The surface this binder covered had three parts: a stretch of beta strands bearing a tyrosine, a helix mixing aromatic and acidic side chains, and a run of hydrophobic residues toward the end of the chain. It belonged to a respiratory-chain NADH dehydrogenase subunit from Clostridia, or possibly one domain of it.

The target: MGNNIINEISKENLLTIVKNIRDKGGRLVAINGYVNKEKTNIVVYTLEYDDVRGQYRIIGEDRIPTLTNIYKGAQWFEEEIQEMMPVKFDGLEFSGRLFLPEEFKNGEGQILIMTLEELKKLKDK

The starting minibinder, 64 residues long: SRERRRRFEIRAKHLASHLKFLREEGVEDYEGYERKFFARKKKIAIILGFSEEELEEKIKEYLQ

Computed backbone of the complex, before any changes:
Amino acid sequence: MGNNIINEISKENLLTIVKNIRDKGGRLVAINGYVNKEKTNIVVYTLEYDDVRGQYRIIGEDRIPTLTNIYKGAQWFEEEIQEMMPVKFDGLEFSGRLFLPEEFKNGEGQILIMTLEELKKLKDK
Amino acid sequence: SRERRRRFEIRAKHLASHLKFLREEGVEDYEGYERKFFARKKKIAIILGFSEEELEEKIKEYLQ
């Protein structure tokens, strides 16, 4: 009975696995992603049920179904992953909830192309 | 404001969580990832009205 279970799963099984955990009263702890040295996308879902954490890994995919219909909080993690690595989450609606003032309506994408000096000037006006 | 502080803390917590994950995963060039993520989050912190130093301190709190 381990407290930290690690599984490799397919993207086709992701929603079923997560729904089952949600139905048991589990919670989404985090979604993390990186690209390894072989240029392979690694996306890891950490879910917790009854004080047991499971890690579910999707390896080598560039399109994965969104969890936001199961866990609304997944949106934060999924948006960050899309910005940092070549992965898209199918069905993810871009909310514009990047905590940005109205002048940055294009979200974090606009921020990424601006230098820090440009951002400071805009914030101070 | 209270809402800007809340948003800032959420961002710092998520960045710290991600850095902790990368460290535990043992990724090659952790320092490169760290620099990239800090640079991005510094821009967001400034927009929310917080300094780079405040972001770094908050992240260290979450990392312990």

The binder's first helix reached from target Trp76 to the strand residues Asn32 and Tyr34, while its second ran from target Tyr34 past Met84 to Ile111 and Leu119. Every structure and every verdict on binding here came from computation, not experiment.

## Trial 1: R7E/K43R/I47A

Binder Arg7 grazed target Leu100, while Lys43 and Ile47 rested on the target's patch around Ile111 and Leu119. The prediction was that R7E/K43R/I47A left binding about the same. In a shifted pose, binder Glu7 met target Trp76 and Phe99, but positions 43 and 47 let go of the patch. Gains and losses perhaps cancelled, and the start remained the working design.

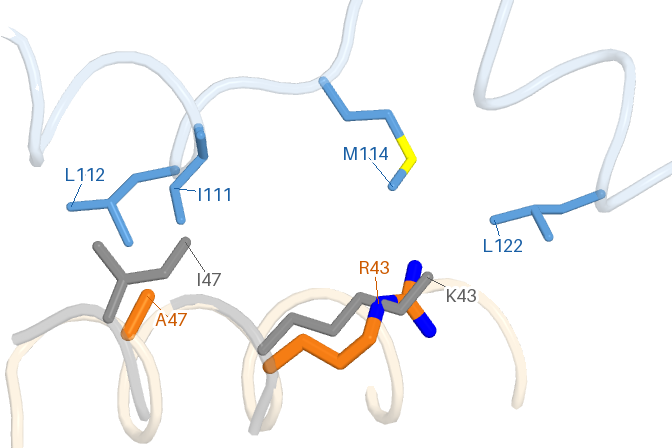
K43R/I47A near target Ile111, Leu112 and Leu122, with the old binder overlaid on the new pose, old side chains gray, new ones orange and target residues blue. In every panel, a dashed line is a polar contact in that particular model; the text goes by what most predictions agree on, which may be fewer bonds.

## Trial 2: F21E/K42R

Binder Phe21 lay against target Asn32, Tyr34 and Val44; binder Lys42 had no steady partner. The F21E/K42R variant was predicted to bind far less strongly. It could not be placed reliably, but a carboxylate would plausibly be a poor substitute for a ring covering those strands.

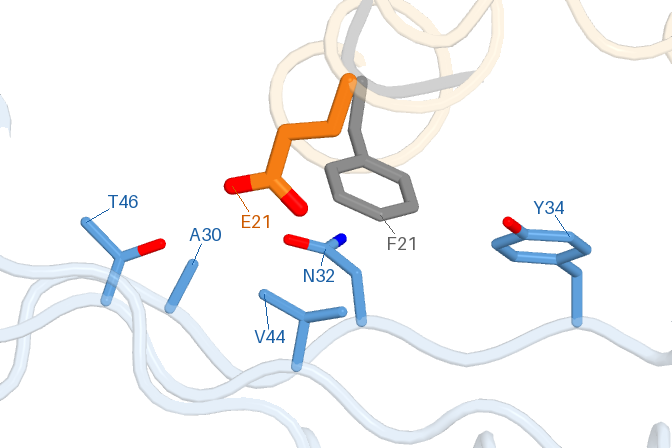
F21E overlaid on the earlier pose, beside target Asn32, Tyr34 and Val44.

## Trial 3: R7I/F21V/K43A

Here the binder gave up Arg7 near target Leu100, Phe21 on the strands, and Lys43, which hydrogen-bonded to the target backbone at Leu112 and Met114. As modelled, R7I/F21V/K43A was likely a poorer binder than the working design. No dependable pose emerged. Valine may have been too small to replace the ring, though the other substitutions could also have mattered.

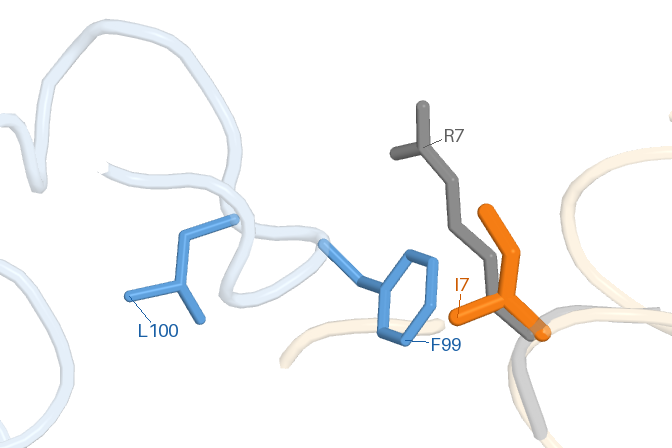
R7I overlaid on the earlier pose, near target Phe99 and Leu100.

## Trial 4: F37A/K43R/I47Q

Binder Phe37 touched target Met84, and Lys43 and Ile47 covered the target's Ile111 patch. With F37A/K43R/I47Q built in, the target was expected to find a much looser partner. The placement was uncertain; stripping two hydrophobic side chains from one helix may have removed too much packing.

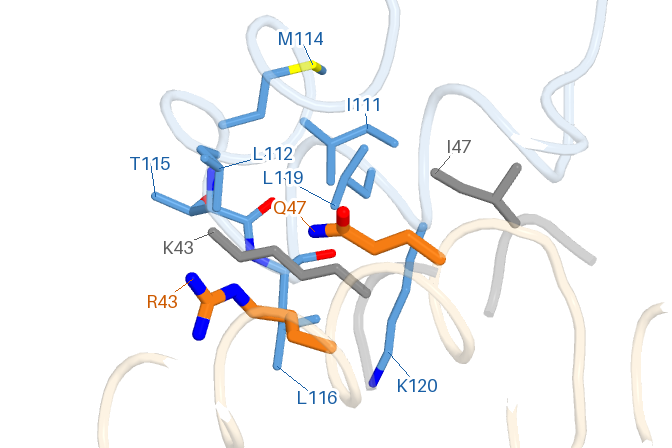
I47Q and K43R overlaid on the earlier pose, near target Ile111, Leu116 and Leu119.

## Trial 5: F21Q/R40I

Binder Phe21 covered the strands, and binder Arg40 lay along target Glu83, Met84 and Leu112. The computed binding call for F21Q/R40I was a large loss. There was no trustworthy pose to inspect. Every replacement of Phe21 had accompanied a setback, suggesting that the ring mattered, although it was never changed alone.

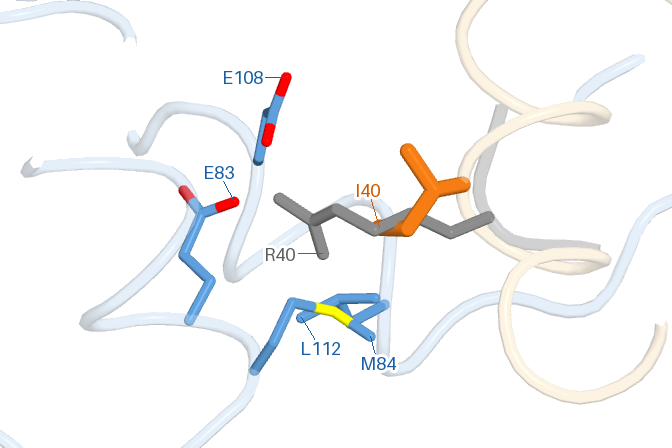
R40I overlaid on the earlier pose, beside target Glu83, Met84 and Leu112.

## Trial 6: R7E/I46K/I47A

Binder Arg7 brushed target Leu100, Ile46 leaned on target Lys120 and Lys123, and Ile47 sat in the hydrophobic patch. R7E/I46K/I47A was predicted to improve binding, and became the working design.

The binder shifted. Its Glu7 settled against target Trp76 and hydrogen-bonded to the Leu98 backbone, its Lys46 had no lasting contact, and its Ala47 just reached target Phe99. Trial 1 had shared R7E and I47A, so the difference presumably lay in adding Lys46, keeping Lys43, or both.

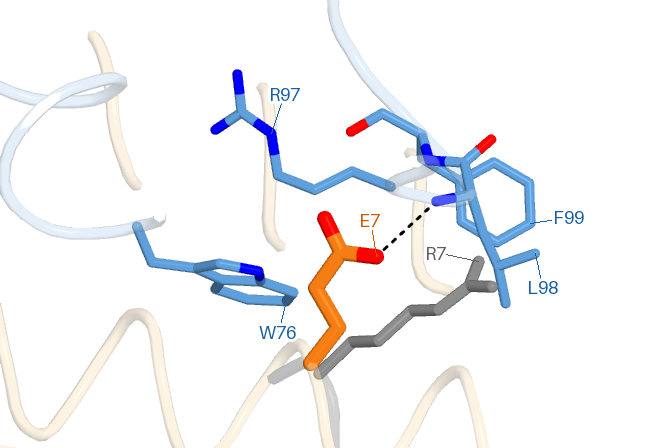
R7E near target Trp76, Leu98 and Phe99, with the old binder overlaid on the new pose.

## Trial 7: E56I/I59M

Glu56 and Ile59, in the binder's third helix, made no steady contact with the target. The E56I/I59M variant was expected to bind more strongly, and was carried forward. Neither new side chain engaged the target, but binder His18 gained packing with target Phe77 and a hydrogen bond to Glu80. The effect may have been indirect; the contacts did not show how.

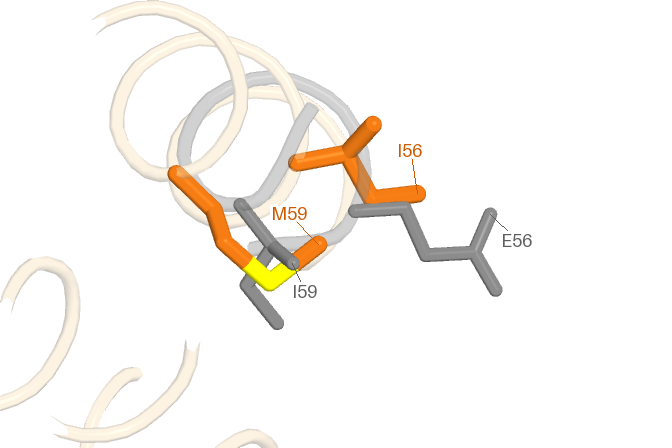
E56I/I59M, with no target residue near enough to draw.

## Trial 8: I10E/K41G

Binder Ile10 touched target Trp76, and binder Lys41 formed a salt bridge with target Glu80. As computed, I10E/K41G was likely a better binder than the working design, and replaced it.

Binder Glu10 stayed on the tryptophan, while Gly41 gave up the bridge. As the pose moved, binder Leu15 reached target Glu80, binder Arg40 paired with target Glu79, and binder His18 traded a hydrogen bond to target Asn32 for one to the Gly33 backbone. This reseating apparently outweighed the losses, which included binder Arg11's bridge to target Glu80.

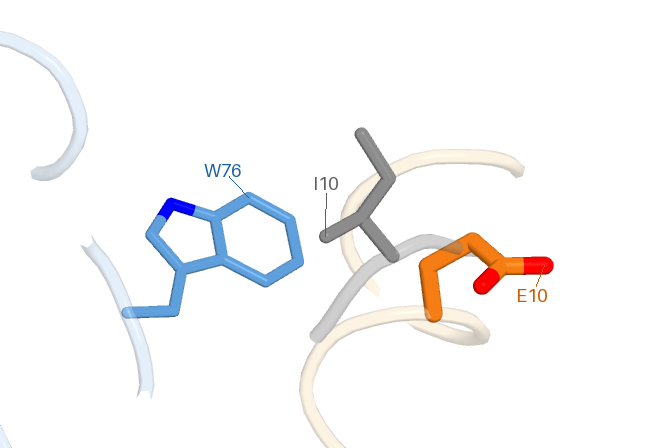
I10E beside target Trp76.

## Trial 9: L15D/H18R/F37Y

The binder's Leu15 met target Glu80, its His18 met Asn32 and Gly33, and its Phe37 met Met84. With L15D/H18R/F37Y, the modelled partnership became far looser. In the shifted complex, Arg18 hydrogen-bonded to target Asn32 and Tyr37 still touched target Met84, but Asp15 put a negative charge beside target Glu80. That repulsion was a plausible culprit, though not an isolated one.

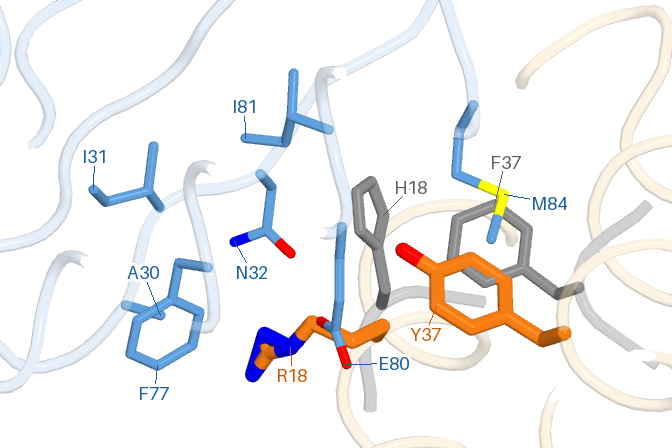
H18R/F37Y among target Asn32, Phe77, Glu80 and Met84.

## Trial 10: H18N/E25P/E28V

Binder His18 bonded to the target's Gly33 backbone, Glu25 held target Tyr34 and Arg57, and Glu28 touched target Lys37. The predicted call for H18N/E25P/E28V was a large loss. The pose moved: Asn18 hydrogen-bonded to target Asn32 and Glu80, Val28 skimmed target Tyr34, and Pro25 held nothing. Proline removed a hydrogen bond and a salt bridge, and may also have disturbed the helix.

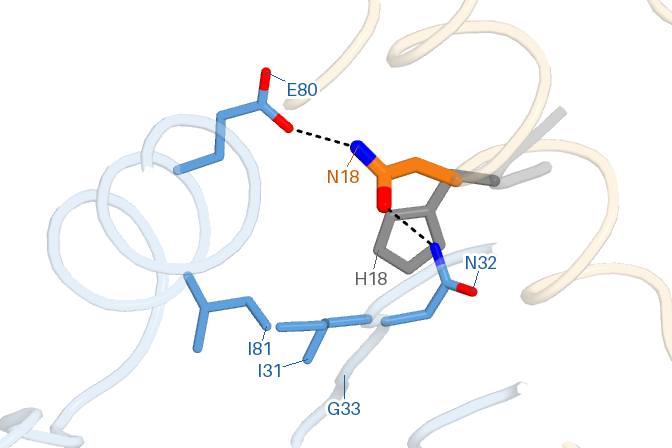
H18N near target Asn32, Gly33 and Glu80.

## Trial 11: E7D/G49T

Binder Glu7 rested on target Trp76, while Gly49, in a binder loop, had no regular partner. E7D/G49T was predicted to weaken binding. The binder shifted, and neither new residue kept contact with the target. Aspartate may have been too short to reach the tryptophan, or the loop may have needed glycine's flexibility.

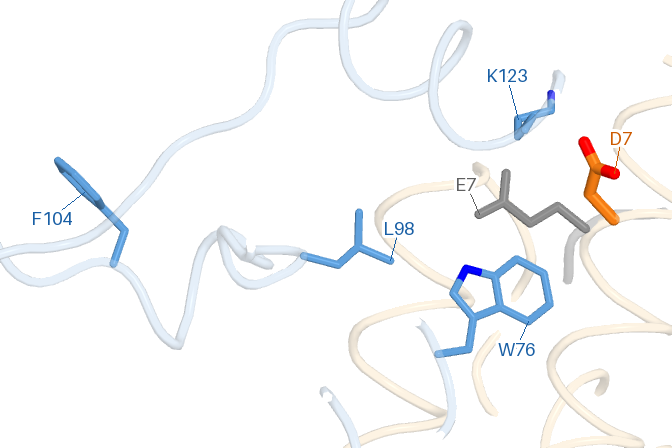
E7D with target Trp76, Leu98 and Phe104.

## Trial 12: L22E/Y33H/F37I

Binder Leu22 and Tyr33 both pressed against target Tyr34, with Tyr33 also bonding to the target's Val35 backbone; binder Phe37 covered target Met84. The L22E/Y33H/F37I variant was expected to bind far less strongly. After a shift, Glu22 still touched target Tyr34, but His33 only grazed the strand and Ile37 lost contact. Smaller side chains and an added charge probably suited this surface poorly.

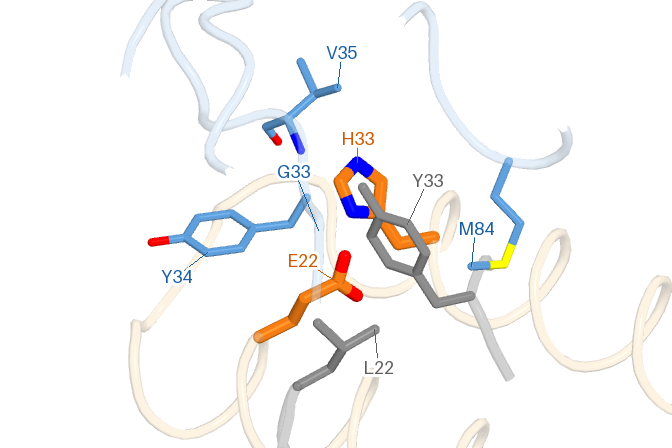
Y33H and L22E around target Tyr34 and Val35.

## Trial 13: R11I/E28N

Binder Arg11 lay against target Trp76 and Leu98, and binder Glu28 against target Lys37. R11I/E28N was predicted to be a much poorer binder than the working design. It adopted a different pose, with Ile11 retaining only target Trp76 and Asn28 disengaged. A short, branched side chain perhaps could not match arginine's reach.

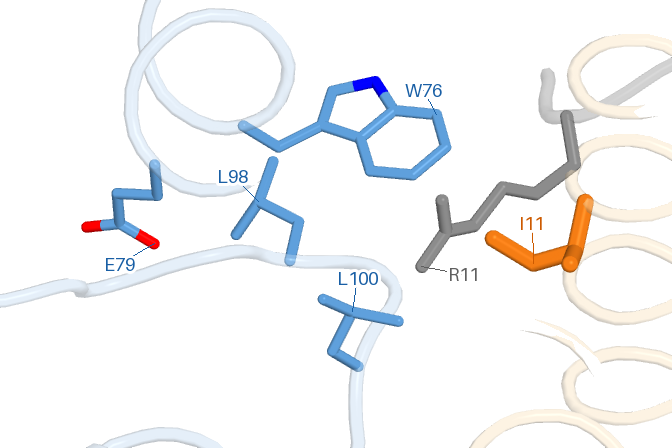
R11I near target Trp76, Glu79 and Leu98.

## Trial 14: E3S/R11Q

Binder Glu3 had no persistent contact, while Arg11 spanned target Trp76 and Leu98. Given E3S/R11Q, the target was expected to find a looser partner. Ser3 picked up target Glu103 and Phe104, but Gln11 kept only target Trp76, and binder Glu7 and Glu28 lost their contacts. Again, arginine's length or charge may have been missed.

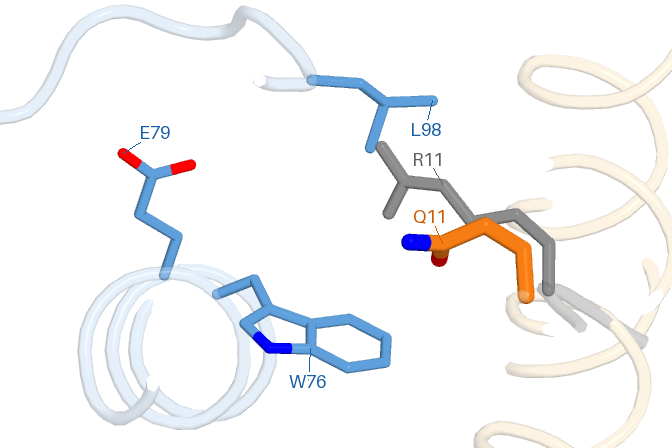
R11Q near target Trp76, Glu79 and Leu98.

## Trial 15: E10G/R11H/I44R

Binder Glu10 and Arg11 both touched target Trp76; binder Ile44 had no steady partner at this stage. The computed call for E10G/R11H/I44R was a large loss. In a shifted pose, Arg44 bridged to target Glu80 and met Leu98 and Phe99, yet Gly10 left the tryptophan and His11 scarcely reached it. The new bridge apparently could not compensate for uncovering that ring.

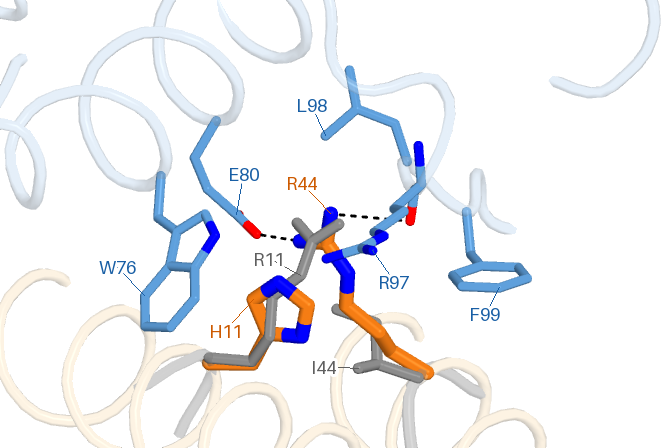
I44R and R11H near target Trp76, Glu80 and Phe99, with the old binder overlaid on the new pose.

## Trial 16: E7K/E10Q

Binder Glu7 and Glu10 both lay against target Trp76. E7K/E10Q was predicted to make binding far worse. Neither replacement held the ring, the pose shifted, and binder His14 lost its hydrogen bond to target Glu80. Since glutamine is close to glutamate in size, charge may have helped position this helix.

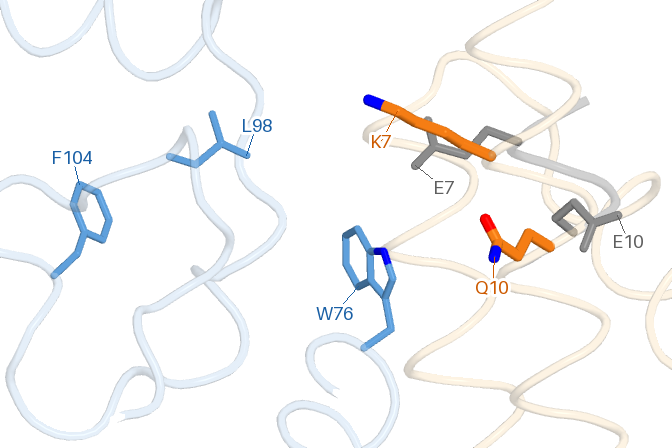
E7K/E10Q with target Trp76, Leu98 and Phe104.

## Trial 17: K43R

Binder Lys43 by now only brushed target Glu83. The K43R variant was predicted to bind more strongly, and was kept. With a shift in pose, Arg43 formed a salt bridge to that glutamate, plausibly through its longer reach and broader charged group. Trials 1 and 4 had included K43R without a gain, but alongside other substitutions and from a pose where position 43 faced the hydrophobic patch.

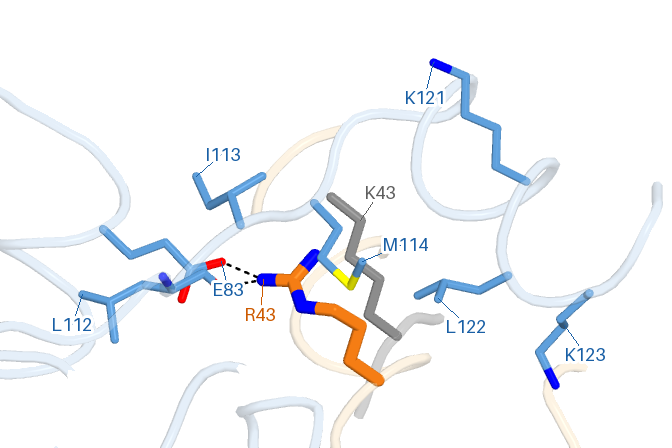
K43R with target Glu83, Leu112 and Met114.

## What the target wanted

That design was the best overall, predicted to bind far better than the start. It carried R7E/I10E/K41G/K43R/I46K/I47A/E56I/I59M.

Its sequence: SRERRREFEERAKHLASHLKFLREEGVEDYEGYERKFFARGKRIAKALGFSEEELIEKMKEYLQ

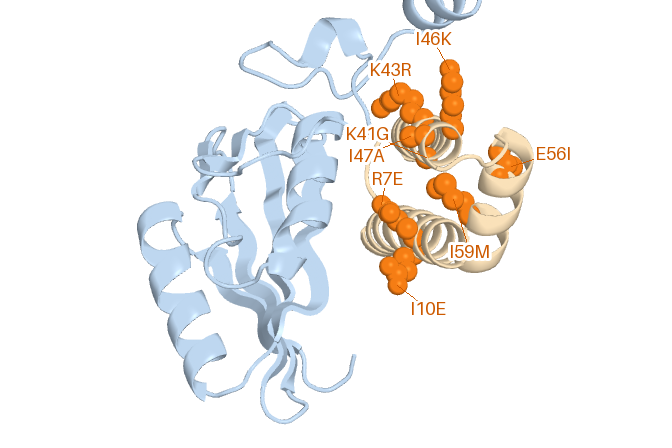
The final complex, with the target pale blue, the binder pale orange and side chains that differ from the start as orange spheres.

Most substitutions came in groups, so individual preferences remained inferences. On the target's strands, the predictions favored a binder with aromatic Phe21 over Asn32 and Val44, and with Leu22 and Tyr33 packed around Tyr34. Polar anchors completed that side: binder His18 to the target's Gly33 backbone, and binder Glu25 to target Tyr34 and Arg57.

On the target's helix, they favored covering Trp76 with binder Glu10, Arg11 and His14, and Met84 with binder Phe37. Glutamate also seemed preferable at binder position 7, although it had no steady contact in the final complex. Long, positive side chains suited the target's acidic edge, with binder Arg40 pairing with Glu79 and Glu83, and binder Arg43 with Glu83. The original grip on the target's Ile111 patch appeared dispensable.

The predictions argued against shrinking the binder's interface aromatics, replacing its Arg11, putting proline at position 25, or placing an acid at position 15 beside target Glu80.